# Side-chain changes in a nanobody against a DUF600 family protein

How can a binder grip a surface where charged and oily groups lie side by side? The target, a DUF600 family protein from Massilia, presents a largely helical site that mixes glutamates, lysines and an arginine with leucines and tyrosines. Covering nonpolar groups is generally favorable, but burying a charge without a partner is costly.

Target sequence: MSKKDEVVREMAGVLLEFMALTKLDWDATYFRFASPGGGTTSSEWLYRKNRELDYFQGIAQLEMTYQTTLEKLAENLSAEIVSEGRERPVVIVATVDSEKNYNLKFDYKNPSALEIRPLSLGMANSYFGDEIVIDKNIEGFQEHLKGLAS

Starting nanobody: AVQLQASGGGFVQPGGSLRLSCAASGFTDPRLSMGWFRQAPGKEREFVSYIRAIVDWTYYEDSVKGRFTISRDNSKNTVYLQMNSLRAEDTATYYCAAGTSPGKLTSEENVDYWGQGTQVTVSS

Structure prediction before any mutation:
């Protein structure tokens, strides 16, 4: 397992630990980190249950601690990618589902990387990237797709 | 205060096995990740393995992967390191480590509590 793969696995572990601590009813969580260069970064974090996406409510201090850790891991991941001779990603989206499957998407060219968009009306796909393929749970992924289509 | 009690070190021949234990007491925070570092004579202390709080996700340094297995018994608040196929290079003082930060326990900056070391010696 490469150092990059270990950082990805660490990010998944942080996401799983947080979701377990929240005791929320959830089926997926999405963390987006944008670092287009020039020192400005942003991140956004939400979860999904029954085709609805939401922010975390009433737990801002716990969320901040975990979000800060995820931002550092995302920066470490970008550094590992560059150290392997690859192009630096400007957006990283990490997804974990409640069955412990995880996936990452990278965006290397995004002129709107720091643009903040509302979550309402299904805009999460453009903000968090296209639909995420979850390798280990094809049945759950297909149910997720059906939820989006309705 | 959290206290970590490590045990299970000893002398073993190359290719042999040992099982280290670390019992944690004095804590109530469920966010306690636990693991092991080791320090060979004349070297810096280095990460060996840890198990993440709550979700039991495990991590290993490359040189021990496939030979060492970390596990946790939550009923005893005890973490185990099963060390198989031991080599002379594994000779070190092994330290139990724990932390409540969600950051990775591979860095000592995220370690909040240390146990006293237990010696592992692998020699012919």
């Amino acid at each position: 397992m490469s150092k990059k793969d270990e950082v990805v696995r660490e990010m998944a572990g942080v996401l799983l630990e947080f979701m377990a601590l929240t005791k929320l009813d959830w089926d997926a969580t999405y963390f987006r980190f944008a670092s287009p260069g020039g020192g400005t970064t942003s991140s956004e974090w939400l979860y999904r249950k029954n085709r609805e996406l939401d922010y975390f409510q009433g737990i801002a201090q716990l969320e901040m601690t975990y979000q800060t850790t995820l931002e550092k891991l995302a920066e470490n991941l970008s550094a590992e990618i560059v150290s392997e001779g690859r192009e630096r990603p400007v957006v990283i989206v990490a997804t974990v589902d409640s069955e412990k499957n995880y996936n990452l998407k990278f965006d290397y060219k995004n002129p709107s990387a720091l643009e903040i968009r509302p979550l309402s009306l299904g805009m999460a796909n453009s903000y968090f990237g296209d639909e995420i393929v979850i390798d280990k749970n094809i049945e759950g992924f297909q149910e997720h797709l059906k939820g989006l289509a309705s | 205060a959290v206290q970590l009690q490590a045990s299970g070190g000893g002398f073993v021949q190359p290719g042999g096995s040992l099982r280290l234990s670390c019992a944690a007491s004095g804590f109530t925070d469920p966010r306690l990740s636990m693991g092991w570092f080791r320090q060979a004579p004349g070297k810096e202390r280095e990460f060996v393995s840890y198990i993440r709080a709550i979700v039991d996700w495990t991590y290993y340094e490359d040189s021990v992967k496939g030979r060492f297995t970390i596990s946790r018994d939550n009923s005893k608040n005890t973490v185990y390191l099963q060390m198989n196929s031991l080599r002379a290079e594994d000779t070190a003082t092994y330290y139990c480590a724990a932390g409540t930060s969600p950051g990775k326990l591979t860095s000592e900056e995220n370690v909040d509590y240390w146990g006293q070391g237990t010696q592992v010696t692998v020699s012919s």

Every structure and binding outcome described here comes from computational prediction, not measurement. Each variant is compared with the template, meaning the best design so far. Residues are numbered sequentially along each chain, not by an antibody scheme.

## Gly103Leu

What happens when Gly103, in the binder's CDR3 loop, becomes leucine?

Prediction: Gly103Leu is inferior by the score. Glycine only grazes target Thr69, whereas leucine rests against it. Binder Lys104 gains a backbone hydrogen bond to target Glu10 but leaves target Leu73, and binder Tyr50 stops packing against Glu10. These losses may outweigh the gains, and the template keeps glycine.

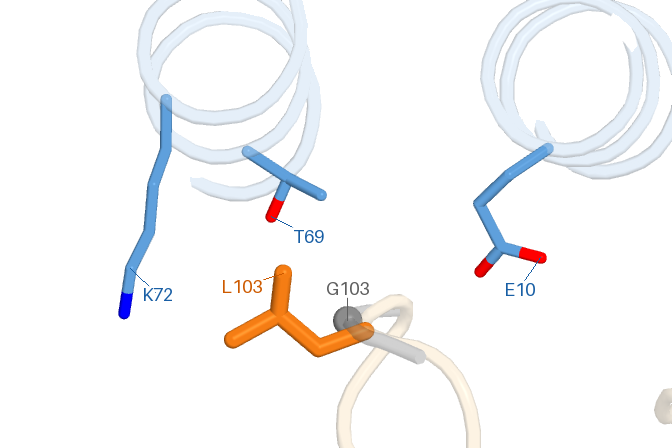
Gly103Leu, with the old residue in gray, the new side chain in orange and target Glu10, Thr69 and Lys72 in blue. Throughout, dashed lines are the polar contacts of just the one model drawn; the text follows the consensus of the predictions, so the two can differ.

## Arg52Val

How does valine fare in place of Arg52 in CDR2?

Prediction: Computed binding goes down sharply with Arg52Val. Arginine forms salt bridges with target Glu10 and Glu17 and lies against Gly13 and Val14 between them. Valine has neither the charge nor the reach for this, which may be why the variant cannot be placed reliably on the target.

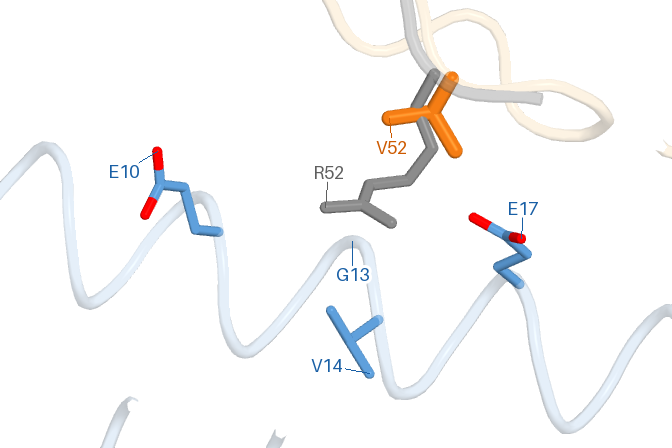
Arg52Val beside target Glu10, Gly13, Val14 and Glu17.

## Gly103Tyr

What does tyrosine do at binder position 103?

Prediction: With Gly103Tyr, predicted affinity rises. Where glycine hardly met the target, tyrosine lies against Thr69, Lys72 and Leu73 and hydrogen-bonds to Asn76. A ring with a polar tip seems to suit this mixed stretch of helix, even though binder Lys104 loses contact with Leu73. This variant becomes the template.

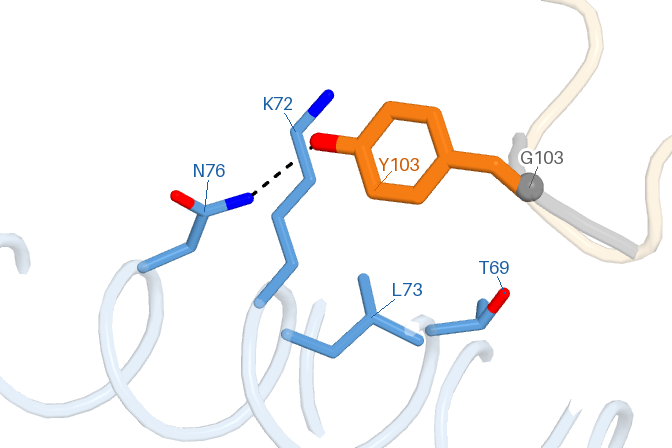
Gly103Tyr with target Thr69, Lys72, Leu73 and Asn76.

## Val55Ala

What follows from shortening Val55 in CDR2 to alanine?

Prediction: Val55Ala is far inferior by the score. Valine makes a nonpolar contact with target Leu16, and the alanine variant yields no dependable model of the complex. A lone methyl group is probably too small to cover that leucine.

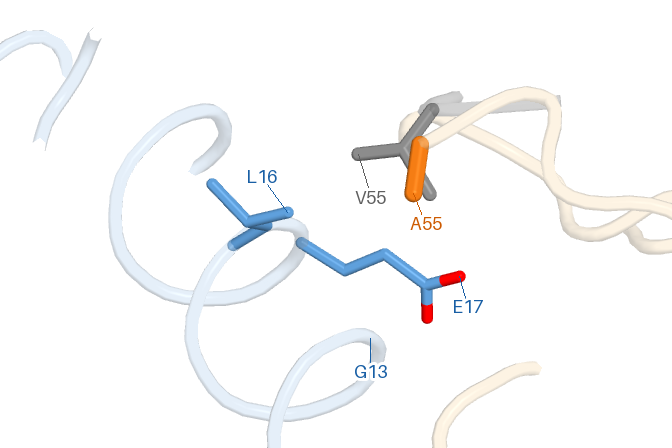
Val55Ala near target Gly13, Leu16 and Glu17.

## Arg52His

How does histidine compare with the binder's Arg52?

Prediction: Predicted affinity falls steeply for Arg52His, and the binding geometry becomes uncertain. Histidine is shorter than arginine and mostly uncharged at neutral pH, so it is unlikely to reproduce the salt bridges to target Glu10 and Glu17.

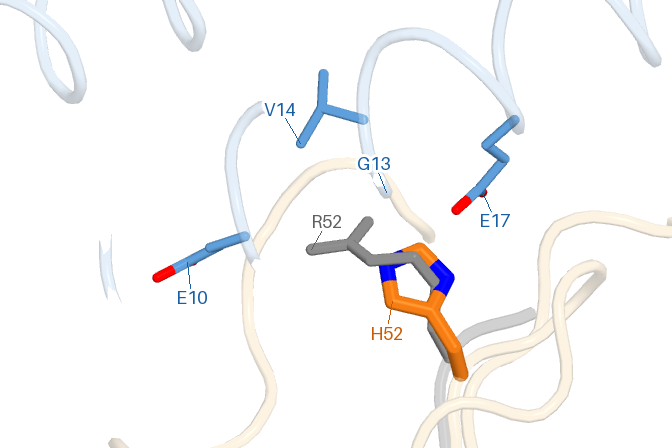
Arg52His with target Glu10, Gly13, Val14 and Glu17.

## Tyr103Ile

What if isoleucine replaces the template's Tyr103?

Prediction: Tyr103Ile sends computed binding far down. No trustworthy arrangement emerges to replace tyrosine's contacts with target Thr69, Lys72, Leu73 and Asn76. Together with the leucine result, this suggests that greasy bulk is not enough here, and that the flat ring, its hydroxyl or both matter.

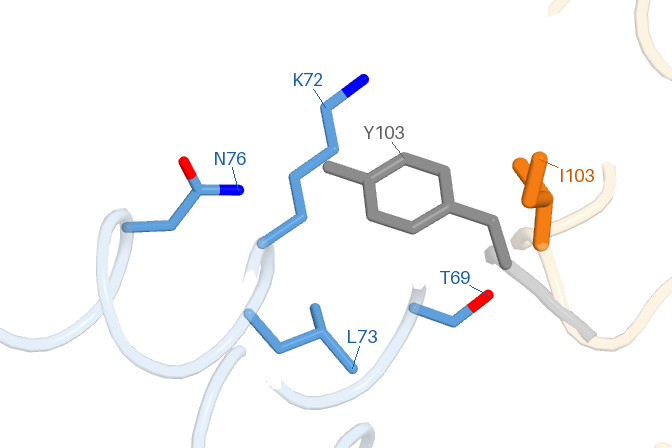
Tyr103Ile beside target Thr69, Lys72, Leu73 and Asn76.

## Arg52Ser

What is the effect of a small, polar serine at binder position 52?

Prediction: By the score, Arg52Ser is greatly inferior. The model leaves its placement unresolved. Serine can form hydrogen bonds, but it presumably cannot span target Glu10 and Glu17 or offset their charge as arginine does.

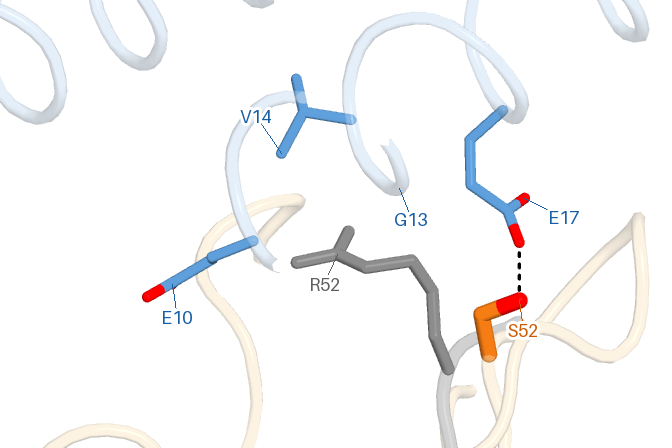
Arg52Ser near target Glu10, Gly13, Val14 and Glu17.

## Thr58Ser

What happens when Thr58 in CDR2 becomes serine?

Prediction: Thr58Ser leaves predicted affinity about level. Both residues hydrogen-bond to target Arg9 through the backbone, so threonine's extra methyl group appears to matter little. The template retains threonine.

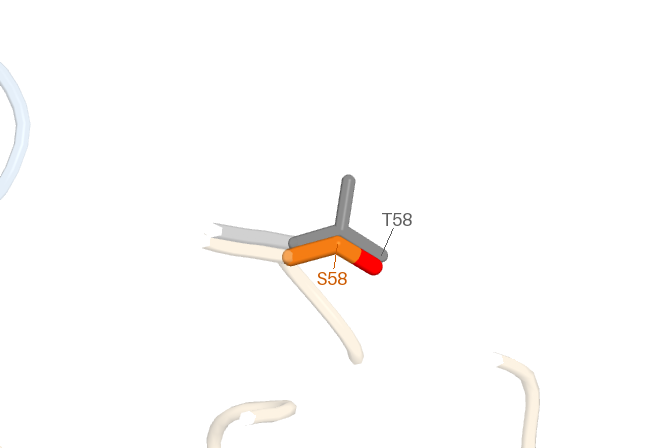
Thr58Ser, with no target residue close enough to be drawn.

## Thr106Ser

How does the same exchange play out at Thr106 in CDR3?

Prediction: Computed binding goes up with Thr106Ser. Either residue only brushes target Glu10, so the local contacts do not explain the result. Elsewhere, binder Val55 meets target Glu17, and binder Trp57 gains contact with target Lys100 and a hydrogen bond to the backbone of Arg9. A salt bridge between binder Lys65 and target Glu6 disappears. The change is carried forward.

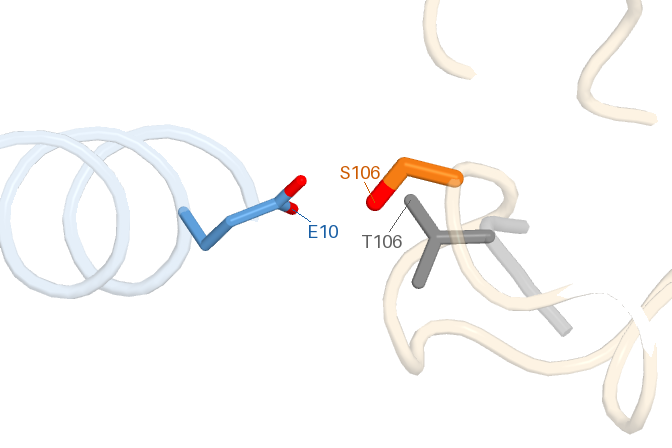
Thr106Ser beside target Glu10.

## Trp57Arg

What does arginine do in place of Trp57 in CDR2?

Prediction: Trp57Arg brings a large fall in predicted affinity. Tryptophan spreads across target Arg9, Ala12, Gly13, Leu16, Lys100 and Tyr102, besides hydrogen-bonding to the Arg9 backbone. The arginine variant has no well-defined bound position. It likely suffers from losing the broad ring and from bringing positive charge near Arg9 and Lys100.

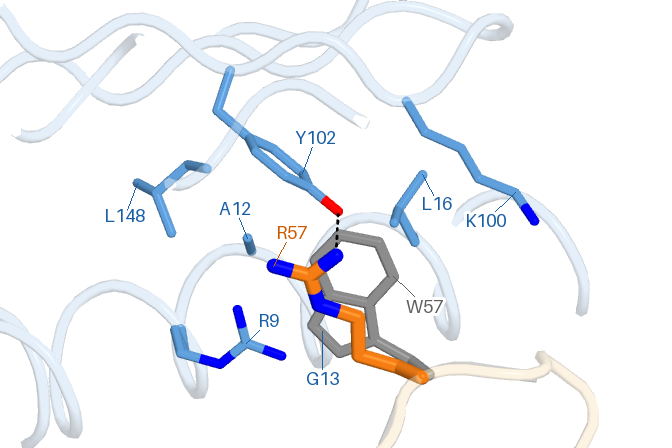
Trp57Arg among target residues including Arg9, Leu16, Lys100 and Tyr102.

## Lys104Phe

What comes of swapping Lys104 in CDR3 for phenylalanine?

Prediction: The score rates Lys104Phe inferior to the template. Like lysine, phenylalanine sits against target Glu10, and it also reaches Leu73. However, binder Tyr103 loses its own contact with Leu73 and its hydrogen bond to target Asn76, suggesting that the neighboring rings compete for space.

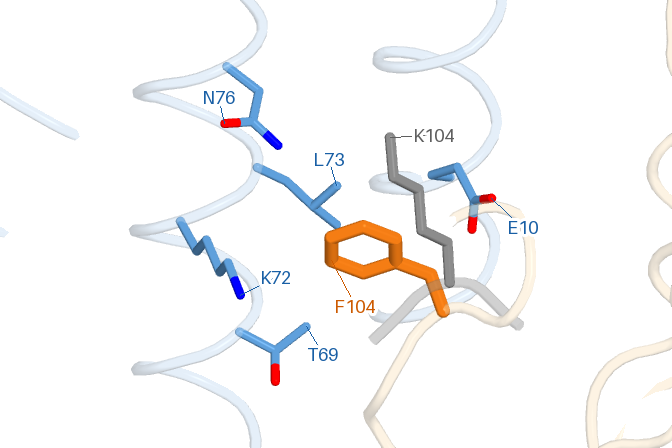
Lys104Phe with target Glu10, Thr69, Lys72, Leu73 and Asn76.

## Ile54Ala

What follows from shortening Ile54 in CDR2 to alanine?

Prediction: Ile54Ala is superior by the score. Alanine keeps isoleucine's contact with target Leu21. Binder Pro30 now touches that leucine too, and binder Ala53 meets target Glu17, although binder Tyr50 no longer packs against Glu10. The smaller side chain may let the loops settle closer to the helix. The template takes on this change.

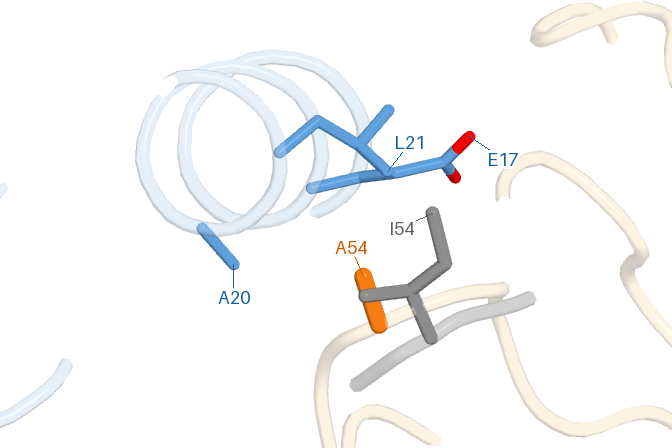
Ile54Ala near target Glu17, Ala20 and Leu21.

## Arg52Gly

How does this template respond to glycine at position 52?

Prediction: Computed binding goes down heavily for Arg52Gly, and no convincing complex is modelled. With no side chain, glycine cannot supply arginine's salt bridges to target Glu10 and Glu17 or its cover over Gly13 and Val14, which plausibly accounts for the drop.

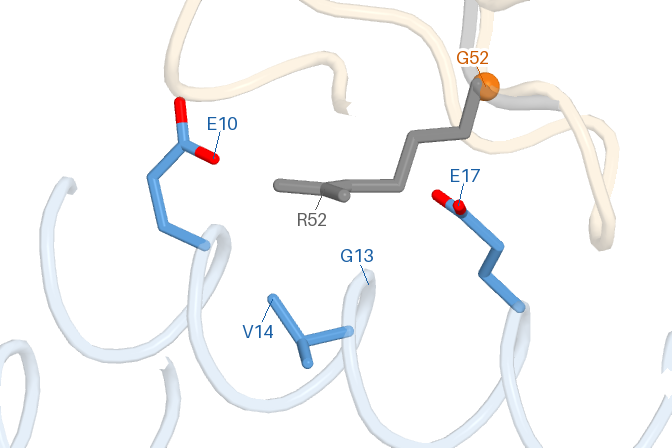
Arg52Gly laid onto the earlier design's pose, with target Glu10, Gly13, Val14 and Glu17.

## Ala53Leu

What if Ala53 in CDR2 grows to leucine?

Prediction: Ala53Leu is roughly equal by the score. Alanine touches target Glu17, whereas leucine finds no lasting partner. A backbone hydrogen bond to target Lys100 shifts from binder Asp56 to Val55. Binder Ala54 leaves target Leu21, and binder Tyr59 loses its hydrogen bond to the target's Arg9 backbone. The added bulk seems to buy nothing, and alanine stays.

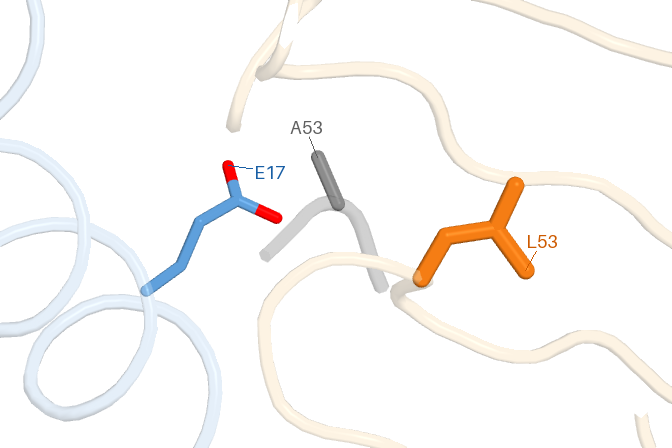
Ala53Leu beside target Glu17.

## Tyr50Phe

What is the effect of removing the hydroxyl from Tyr50 in CDR2?

Prediction: Computed binding is essentially unchanged by Tyr50Phe. Tyrosine hydrogen-bonds to target Glu10, while phenylalanine makes no consistent target contact. Glu10 also loses its salt bridge with binder Arg52 but gains a backbone hydrogen bond from binder Lys104. Binder Pro30 parts from target Leu21, and binder Tyr59 gives up its bond to the Arg9 backbone. The contacts do not fully explain why these losses cost so little. The template keeps tyrosine.

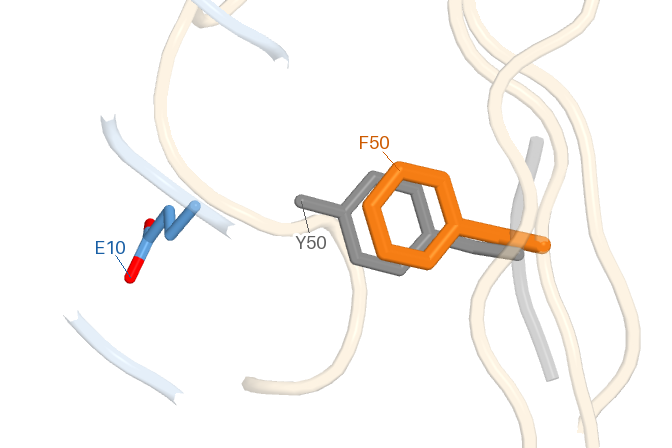
Tyr50Phe beside target Glu10.

## What does this target want from a binder?

The best design overall carries Gly103Tyr, Thr106Ser and Ile54Ala, and its predicted affinity is far above that of the start.

Final nanobody: AVQLQASGGGFVQPGGSLRLSCAASGFTDPRLSMGWFRQAPGKEREFVSYIRAAVDWTYYEDSVKGRFTISRDNSKNTVYLQMNSLRAEDTATYYCAAGTSPYKLSSEENVDYWGQGTQVTVSS

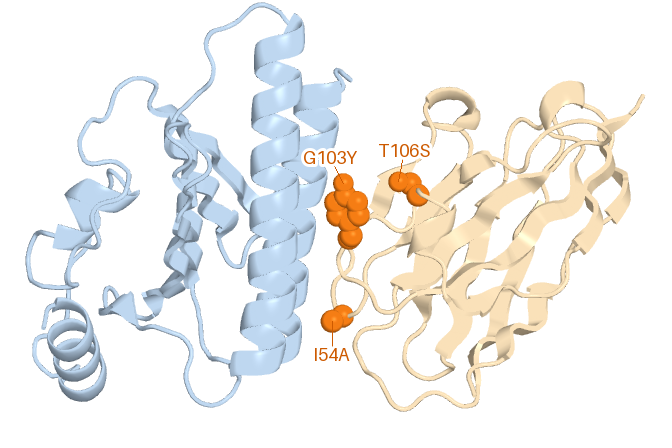
The final complex, with the target in pale blue, the binder in pale orange and the side chains that differ from the start as orange spheres.

The predictions favor an interface built around CDR2: a long, positive Arg52 between target Glu10 and Glu17, a nonpolar Val55 against target Leu16, and a broad aromatic Trp57 beside it. In CDR3, Pro102 rests on target Thr65, Tyr66 and Thr69, while position 103 does best with tyrosine, whose ring covers the helix and whose hydroxyl reaches Asn76.

Smaller residues are favored at binder positions 54 and 106, with alanine preferred to isoleucine and serine to threonine. The changes tried at 50, 53 and 58 make little computed difference.

The predictions argue against shorter, uncharged residues at binder position 52, alanine at 55, arginine at 57, branched aliphatic side chains at 103, and phenylalanine at 104 next to Tyr103.